# Mutations in a nanobody against a bacterial PadR-like transcriptional regulator

The starting design was a 124-residue nanobody with no reliably predicted position on its target, a bacterial transcriptional regulator of the PadR-like family. All structures and binding outcomes reported here were computed, not measured.

Target sequence: MTKINKELLKGSSDILLLKILADKPLYGYEIAKQIKQLSDDVLAMGEGTLYPLLHRLEQAKLLESFWQDANGRKRKYYALTAQGKKILETKTAEWKAFTEAINSIVS

Starting design: QVQLQESGGGLVQPGSSLRLSCAASGFTFEYHGMHWVRQAPGKGPEWVSSISYDGDEINYATSVKGRFSISRDNPSKTLYLQMNSLRPEDSAVYYCAADGPDEISPPDLDFEYRGQGTQVTVSS

Folding the sequences together gives this model.
């Protein structure tokens, strides 16, 4: 597995969670699994990183949550709000501009 | 390693009070719902109380409501049970248990983590 500097991951954590949740609501385990799978195991978020971020984004009204019954347990699912979708669009555009600028210099 | 270590049990007379503690390590305690469960000799486990990860939602079994008080201190990763007006039928091994993060277990006692317990004996 390729090691990614923590500072690069910190700068992209919000956009990663917002993007993963853009299609449908998910609970924490599913979010962590998708981040790992979609990045070909390059990125991973542990419990101590993922849940503080989810709770912070919910408090900022970028996510909303609800409880859903599954297999005799209730799990807290997170979904993008309308505001969260707008922020994802803005952050995605910023990321694309940033990476183009960086690639023009380093590649 | 996940660890839940209970303490504070003992032998007491009816009407006495005890405060149980559960020290947690090896997981992000502050994101897990917590429970107290007790088991008397020759009986199955009995759920006693629960508290949500942030402390905002608290529930009690009817047999202990009004006498027991659950609390948590997330900075110290410690769960508590204040037991007042103890009765002989409260005699049991008490253990703490954790849900998964952002989960709530039903009363079927299927928890992610469980401690080893502390003995409480109430006799005259």
């Amino acid at each position: 597995m390729t090691k990614i500097n923590k500072e690069l991951l910190k700068g992209s954590s919000d956009i990663l969670l917002l993007k993963i949740l853009a299609d449908k609501p998910l609970y924490g385990y599913e979010i962590a699994k998708q981040i790992k799978q979609l990045s070909d195991d390059v990125l991973a978020m542990g419990e101590g990183t993922l849940y503080p971020l989810l709770h912070r984004l919910e408090q900022a009204k970028l996510l909303e949550s609800f409880w859903q019954d599954a297999n005799g347990r209730k799990r807290k699912y997170y979904a993008l709000t309308a505001q969260g979708k707008k922020i994802l669009e803005t952050k995605t555009a910023e990321w694309k501009a940033f990476t183009e600028a960086i690639n023009s210099i380093v590649s | 390693q996940v660890q839940l270590q209970e303490s504070g049990g003992g032998l007491v007379q009816p009407g006495s009070s005890l405060r149980l503690s559960c020290a947690a390590s090896g997981f992000t305690f502050e994101y897990h719902g917590m429970h107290w469960v007790r088991q008397a000799p020759g009986k199955g486990p009995e759920w006693v109380s629960s508290i949500s990860y942030d402390g905002d939602e608290i529930n009690y079994a009817t047999s202990v409501k009004g006498r027991f008080s659950i609390s948590r201190d997330n900075p110290s990763k410690t769960l508590y049970l204040q037991m007042n007006s103890l009765r002989p039928e409260d005699s049991a091994v008490y253990y703490c248990a954790a849900d998964g993060p952002d989960e709530i277990s039903p009363p079927d006692l299927d928890f992610e983590y469980r401690g080893q317990g502390t003995q409480v004996t109430v006799s005259s």

Residues are numbered sequentially along each chain, not by an antibody scheme. Each variant was made from the best design so far, the incumbent, and compared with it.

1. Tyr31Met in the binder's CDR1 was combined with Pro101Val and Asp102Lys in CDR3, where the original residues had no assignable contacts. With these mutations applied, predicted binding went down. The variant lost an aromatic ring and reversed a charge, but its placement was too uncertain to reveal a cause.

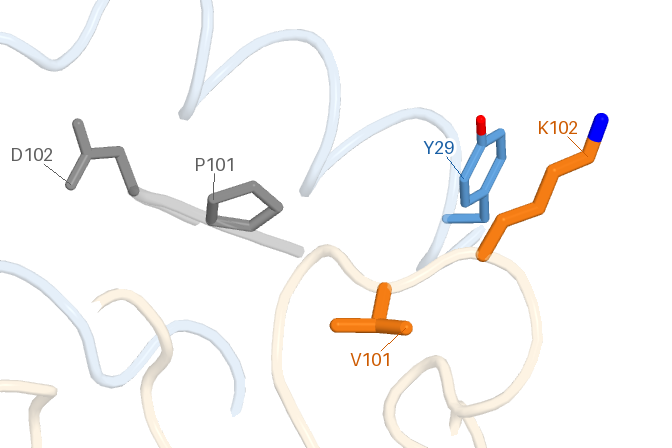
Asp102Lys and Pro101Val near target Tyr29, with the earlier binder laid onto the variant's pose, old side chains in gray, new ones in orange and target residues in blue. Dashes in these pictures mark polar contacts in a single prediction; the text counts only contacts that most of the models share.

2. Pro101Leu, Asp102Leu and Ser105Arg made CDR3 less acidic and added aliphatic bulk. Judged against the incumbent, they conferred diminished predicted binding, again without a dependable pose.

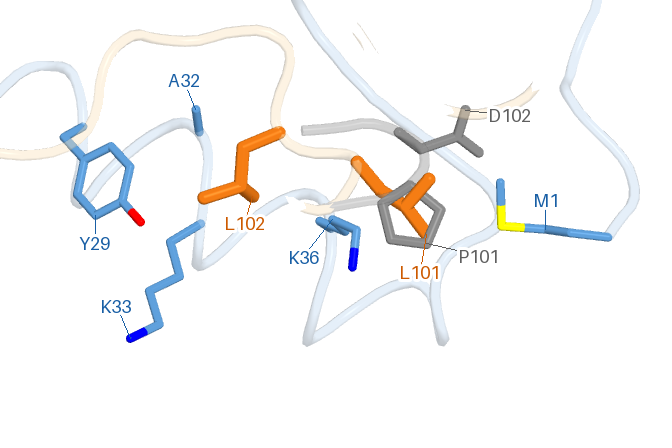
Asp102Leu and Pro101Leu, overlaid in the variant's pose, with target Tyr29, Lys33 and Lys36.

3. Tyr31Leu and Asp102Val put aliphatic side chains into CDR1 and CDR3. Carrying both, the binder was predicted to bind worse than the incumbent. Their effects could not be separated.

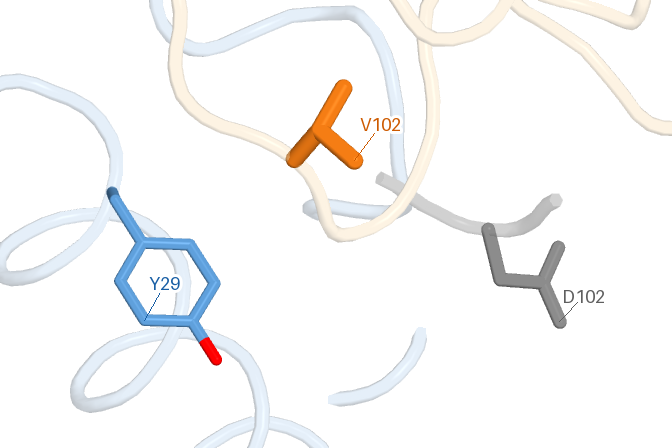
Asp102Val, overlaid in the variant's pose, with target Tyr29.

4. Glu103Asp shortened a CDR3 side chain by one methylene while keeping its charge. Its effect on predicted binding was detrimental. No contacts could be assigned, but the result suggested that the reach of this carboxylate mattered.

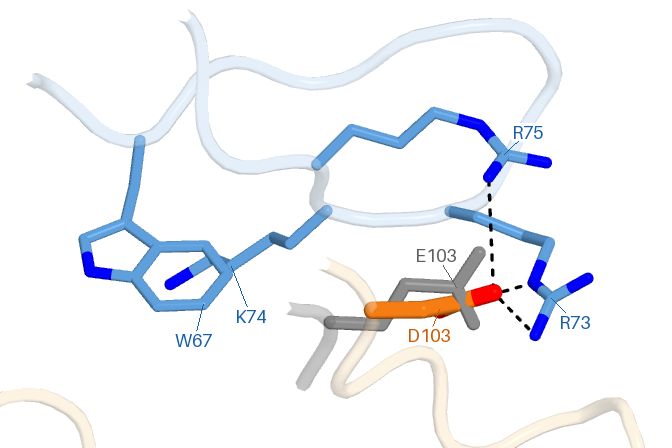
Glu103Asp with target Trp67, Arg73, Lys74 and Arg75.

5. Phe27Arg and His32Arg added positive charge to CDR1, alongside Ser105Tyr in CDR3. Together they weakened modelled binding, and no reliable structure emerged to explain why.

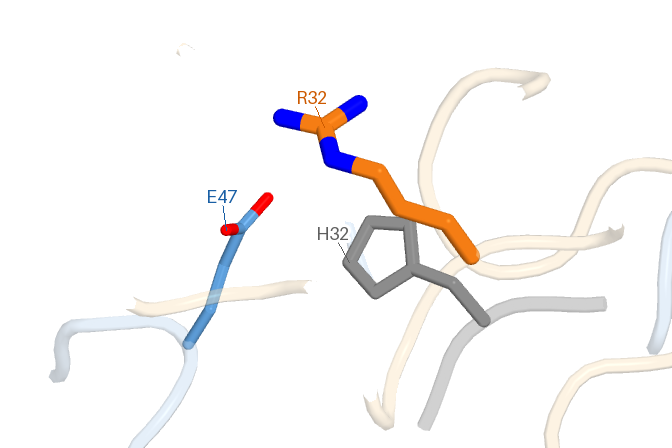
His32Arg with target Glu47.

6. Asp99Glu, Pro101Asn and Ser105Gly lengthened an acidic side chain and allowed the CDR3 backbone more freedom. Under these mutations, predicted affinity went down, and the pose remained unresolved.

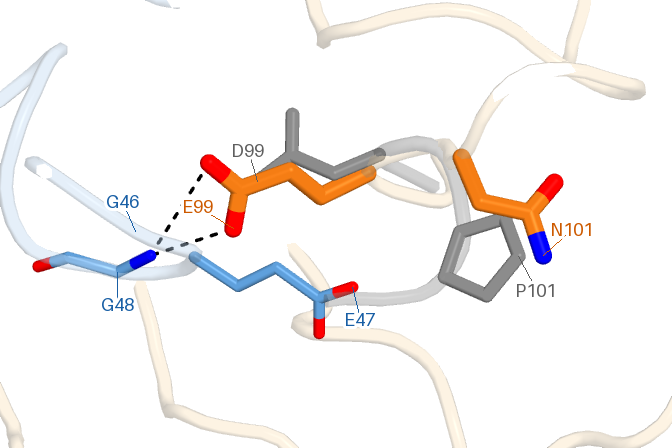
Pro101Asn and Asp99Glu, overlaid in the variant's pose, with target Gly46, Glu47 and Gly48.

7. Pro106Lys exchanged a rigid CDR3 residue for a flexible, positive one. When it was applied, predicted binding stayed about flat, hinting at a tolerant position. The mutation was not kept.

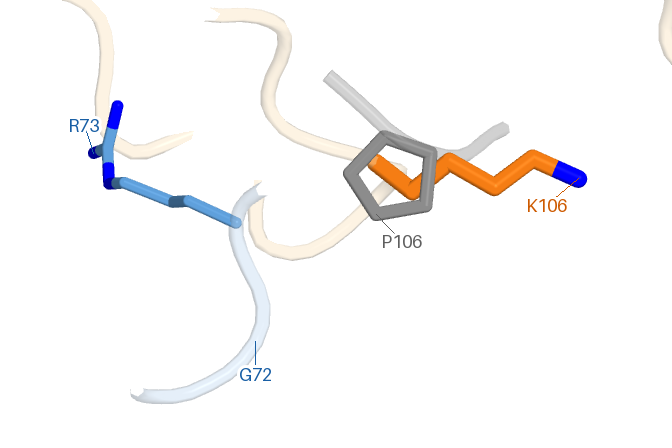
Pro106Lys with target Gly72 and Arg73.

8. Phe111Glu replaced an aromatic ring near the end of CDR3 with an acid. Relative to the incumbent, it conferred diminished computed binding. The ring may have supported the loop's own fold, although no trustworthy complex was available to check this.

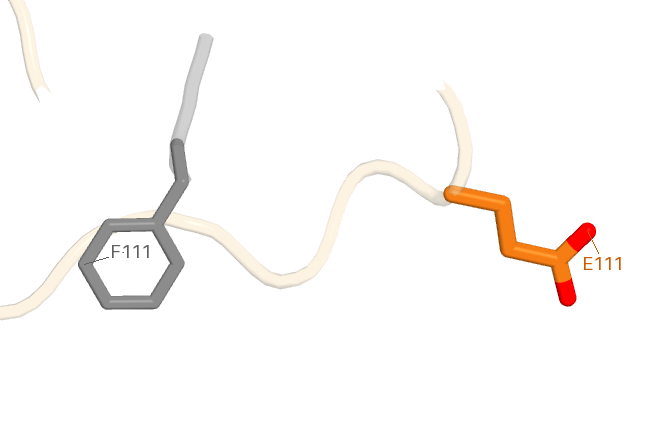
Phe111Glu, overlaid in the variant's pose, with no target residue near enough to draw.

9. Tyr31Leu was combined with Pro101Gly and Pro106Glu, which removed prolines from CDR3. With this set, the binder was expected to bind worse than the incumbent, which was still the starting design. Its position on the target stayed uncertain.

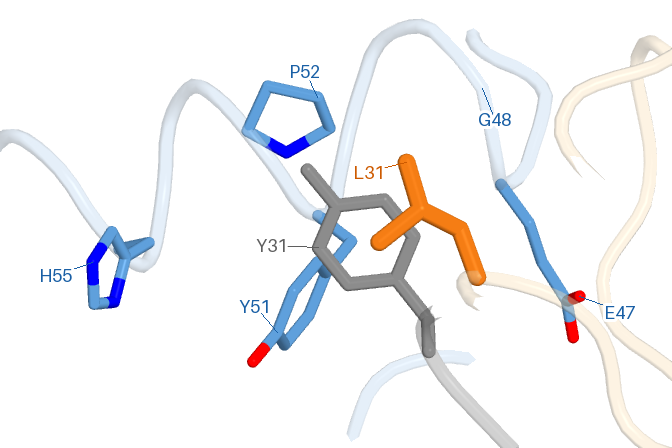
Tyr31Leu with target Glu47, Tyr51, Pro52 and His55.

10. Thr28Phe in CDR1 accompanied Asp102Glu and Ile104Tyr in CDR3, all at positions without established contacts. The effect on predicted binding was favorable, and the variant became the incumbent, now with a defined pose. Binder Phe28 lay against target Glu47 and Gly48 in a helix. Binder Glu102 nestled among target Tyr51, Lys76 and Tyr78 and hydrogen-bonded to His55 and Tyr78. The backbones of binder Glu102 and Tyr104 hydrogen-bonded to those of target Lys76 and Lys74, respectively, and Tyr104 also rested against Lys74. CDR3 thus appeared to pair with a target strand, with the longer acid perhaps reaching partners that aspartate could not, but no single mutation could be credited.

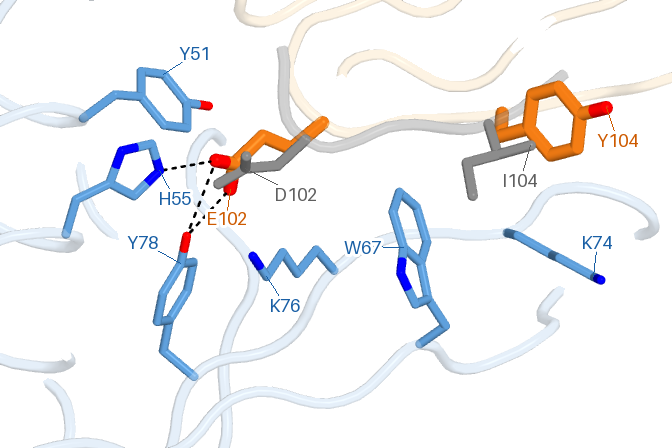
Asp102Glu and Ile104Tyr with target Tyr51, His55, Lys74, Lys76 and Tyr78.

11. Tyr31Trp enlarged a CDR1 ring that sat against target Tyr51, Pro52 and His55. It greatly weakened predicted binding, and the binder could no longer be placed reliably. The indole was probably too bulky for this helical surface.

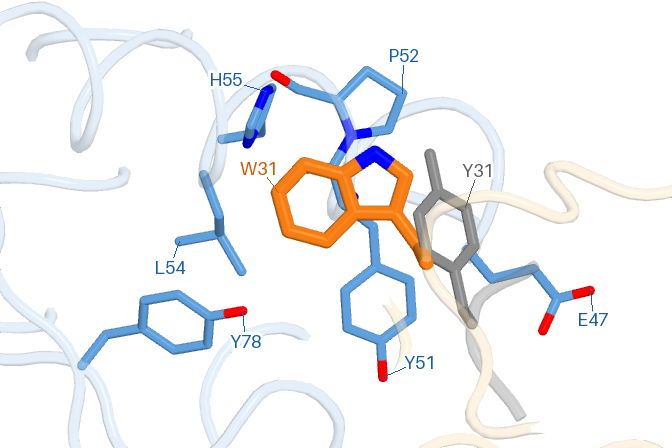
Tyr31Trp with target Tyr51, Pro52 and His55.

12. Glu57Trp replaced a CDR2 residue that formed a salt bridge with target Lys74. Under this mutation, predicted affinity went up, and it was carried forward. Binder Trp57 packed against the same lysine, while binder Asp110 lost its salt bridge to target Arg73. Covering the lysine's aliphatic stem plausibly outweighed the ion pairs, which often contribute little when exposed to water.

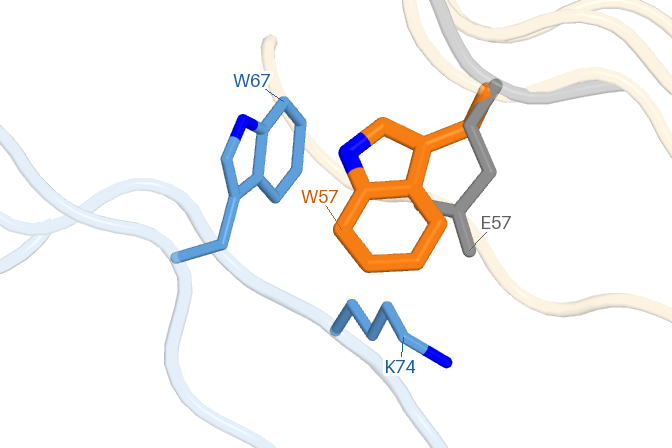
Glu57Trp with target Trp67 and Lys74.

13. Tyr31Asn, Tyr53Arg and Tyr104Phe changed a tyrosine in each CDR. Binder Tyr31 had touched target Tyr51, Pro52 and His55; binder Tyr53 had packed against target Trp67 and hydrogen-bonded to Lys76; and binder Tyr104 had engaged target Lys74. With the mutations applied, predicted binding fell sharply, and the pose became uncertain. Lost aromatic packing at positions 31 and 53 was a possible cause, though neither change was isolated.

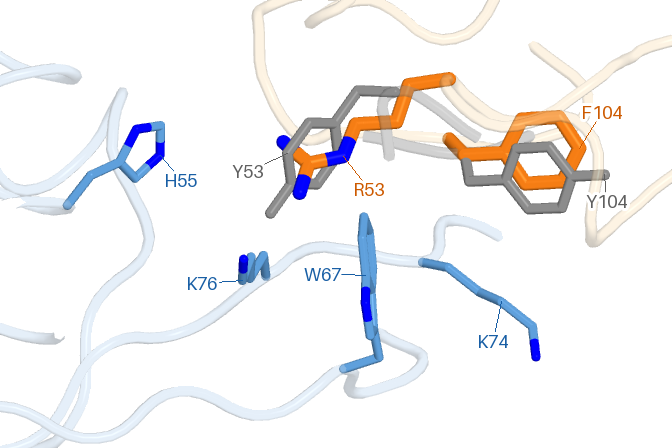
Tyr104Phe and Tyr53Arg with target His55, Trp67, Lys74 and Lys76.

14. Glu103Trp removed a CDR3 carboxylate that formed salt bridges with target Arg73 and Arg75. Judged against the incumbent, it conferred greatly diminished predicted binding and left no dependable pose. Together with Glu103Asp, this suggested that the basic patch called for both the charge and the length of glutamate.

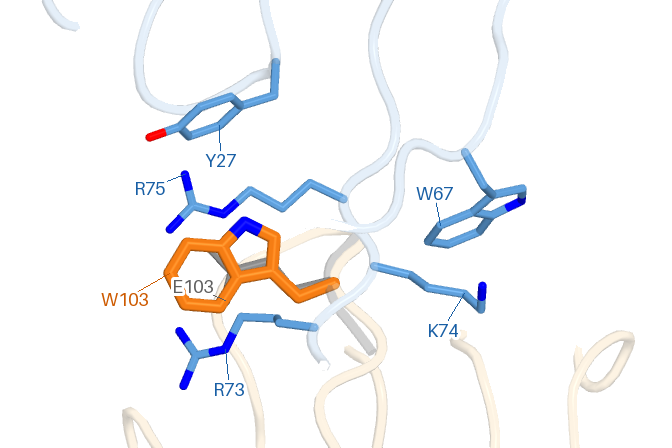
Glu103Trp with target Tyr27, Arg73 and Arg75.

15. Tyr53His was paired with Pro107Gly. Binder Tyr53 had contacted target Trp67 and Lys76, whereas binder Pro107 had no persistent target partner. Carrying both mutations, the binder was predicted to bind better and became the incumbent. Its His53 stayed against target Trp67 without the hydrogen bond to Lys76, its Gly107 made no lasting contact, and its Tyr31 lost touch with target Pro52. These contacts did not explain the gain or show which mutation produced it.

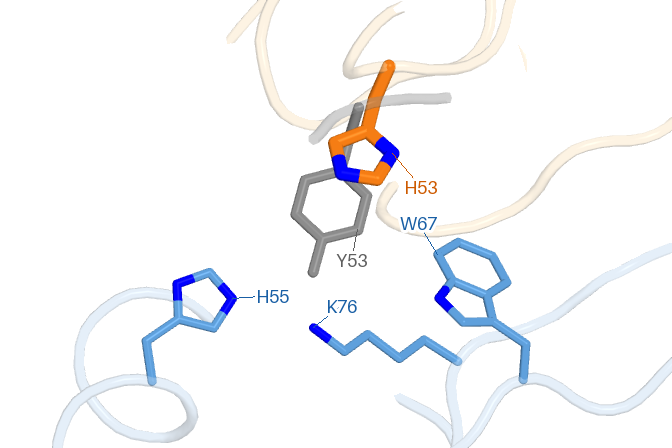
Tyr53His with target His55, Trp67 and Lys76.

16. Tyr104Leu replaced the CDR3 residue that both lay against target Lys74 and paired with its backbone. The effect on modelled binding was detrimental. Binder Leu104 kept the backbone hydrogen bond but not the packing, suggesting that a flat ring covered the lysine better. Elsewhere, target Trp67 exchanged its contact with binder Trp57 for one with binder Ser52, and binder Tyr31 regained target Pro52.

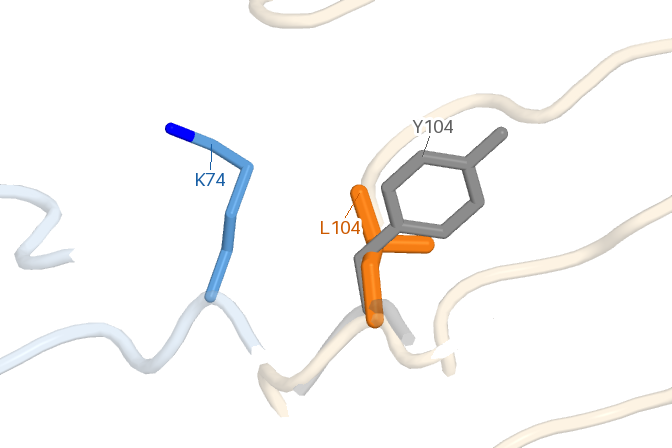
Tyr104Leu with target Lys74.

17. Pro101His, Glu102Tyr and Pro106Ser altered CDR3. Binder Pro101 had rested on target Glu47 and Tyr51, binder Glu102 had hydrogen-bonded to target His55, Lys76 and Tyr78, and binder Pro106 had only grazed target Gly72. The combination severely weakened predicted binding, and no reliable placement remained. Given the earlier tolerance at position 106, the other two mutations were the likelier causes.

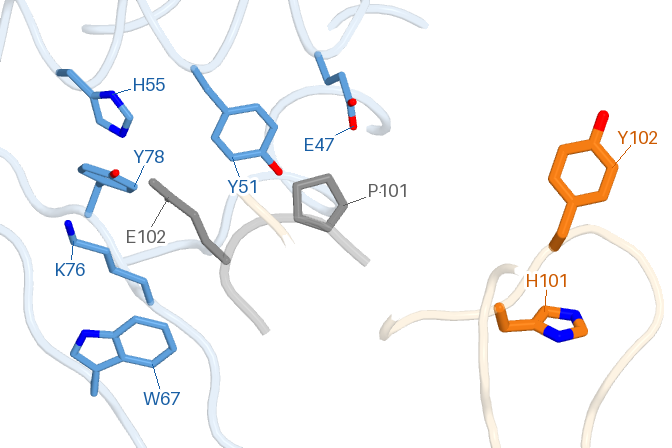
Glu102Tyr and Pro101His, overlaid in the earlier design's pose, with target Glu47, Tyr51, His55 and Tyr78.

18. His53Val changed a CDR2 residue lying against target Trp67, and Glu102Trp replaced the acid linking target His55 and Tyr78. Under these mutations, predicted affinity dropped steeply. Binder Val53 still touched target Trp67. Binder Trp102 retained packing with target Tyr51 and Lys76 and the backbone bond, but lost its contacts with His55 and Tyr78. Binder Tyr31 also lost target His55. The missing side-chain hydrogen bonds were the likeliest explanation, although the valine may have contributed.

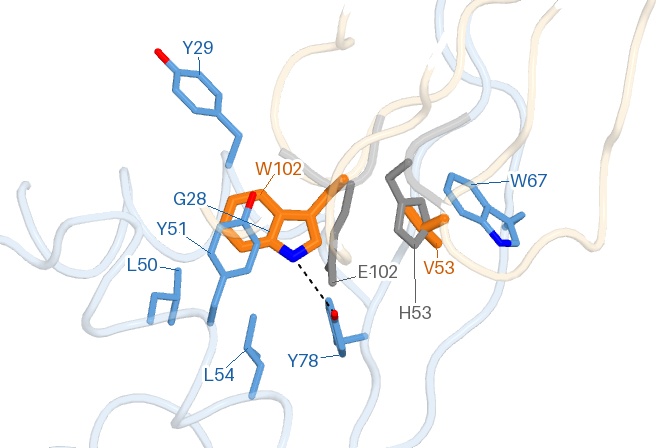
Glu102Trp and His53Val with target Tyr29, Tyr51, Trp67 and Tyr78.

The best design overall was variant 15, which carried Thr28Phe, Tyr53His, Glu57Trp, Asp102Glu, Ile104Tyr and Pro107Gly. It was predicted to bind far better than the starting design, and its interface was modelled with moderate confidence.

Final design: QVQLQESGGGLVQPGSSLRLSCAASGFFFEYHGMHWVRQAPGKGPEWVSSISHDGDWINYATSVKGRFSISRDNPSKTLYLQMNSLRPEDSAVYYCAADGPEEYSPGDLDFEYRGQGTQVTVSS

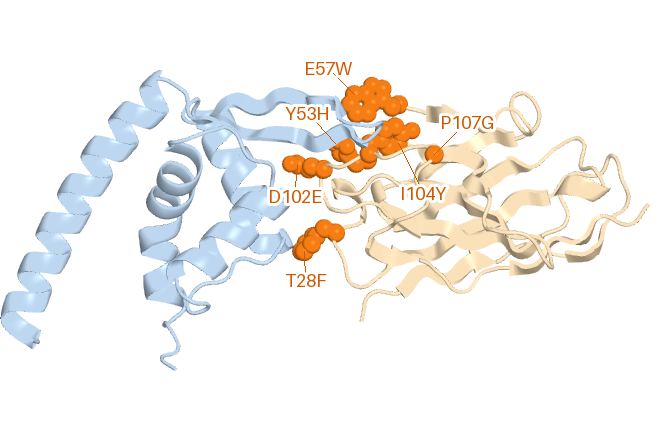
The final complex, with the target in pale blue, the binder in pale orange and side chains that differ from the start as orange spheres.

For this target, the predictions favored a CDR3 that paired with the strand at target Lys74 and Lys76. Its preferred side chains were glutamate at 102 to reach target His55 and Tyr78, glutamate at 103 for target Arg75, and tyrosine at 104 to cover target Lys74. Binder Ser105 and Asp108 added a hydrogen bond and a salt bridge, respectively, to target Arg73.

On either side, the predictions favored rings. Binder Phe28, Tyr31 and Pro101 covered the target helix from Glu47 to His55, with binder His32 hydrogen-bonding to target Glu47. Binder His53 and Trp57 met target Trp67, and tryptophan at 57 was preferred to a salt-bridging acid beside target Lys74.

Single mutations argued against tryptophan at binder position 31, aspartate or tryptophan at 103, leucine at 104 and glutamate at 111. Combined mutations argued, less directly, against smaller residues at 31, replacing Pro101, and any non-acidic residue at 102.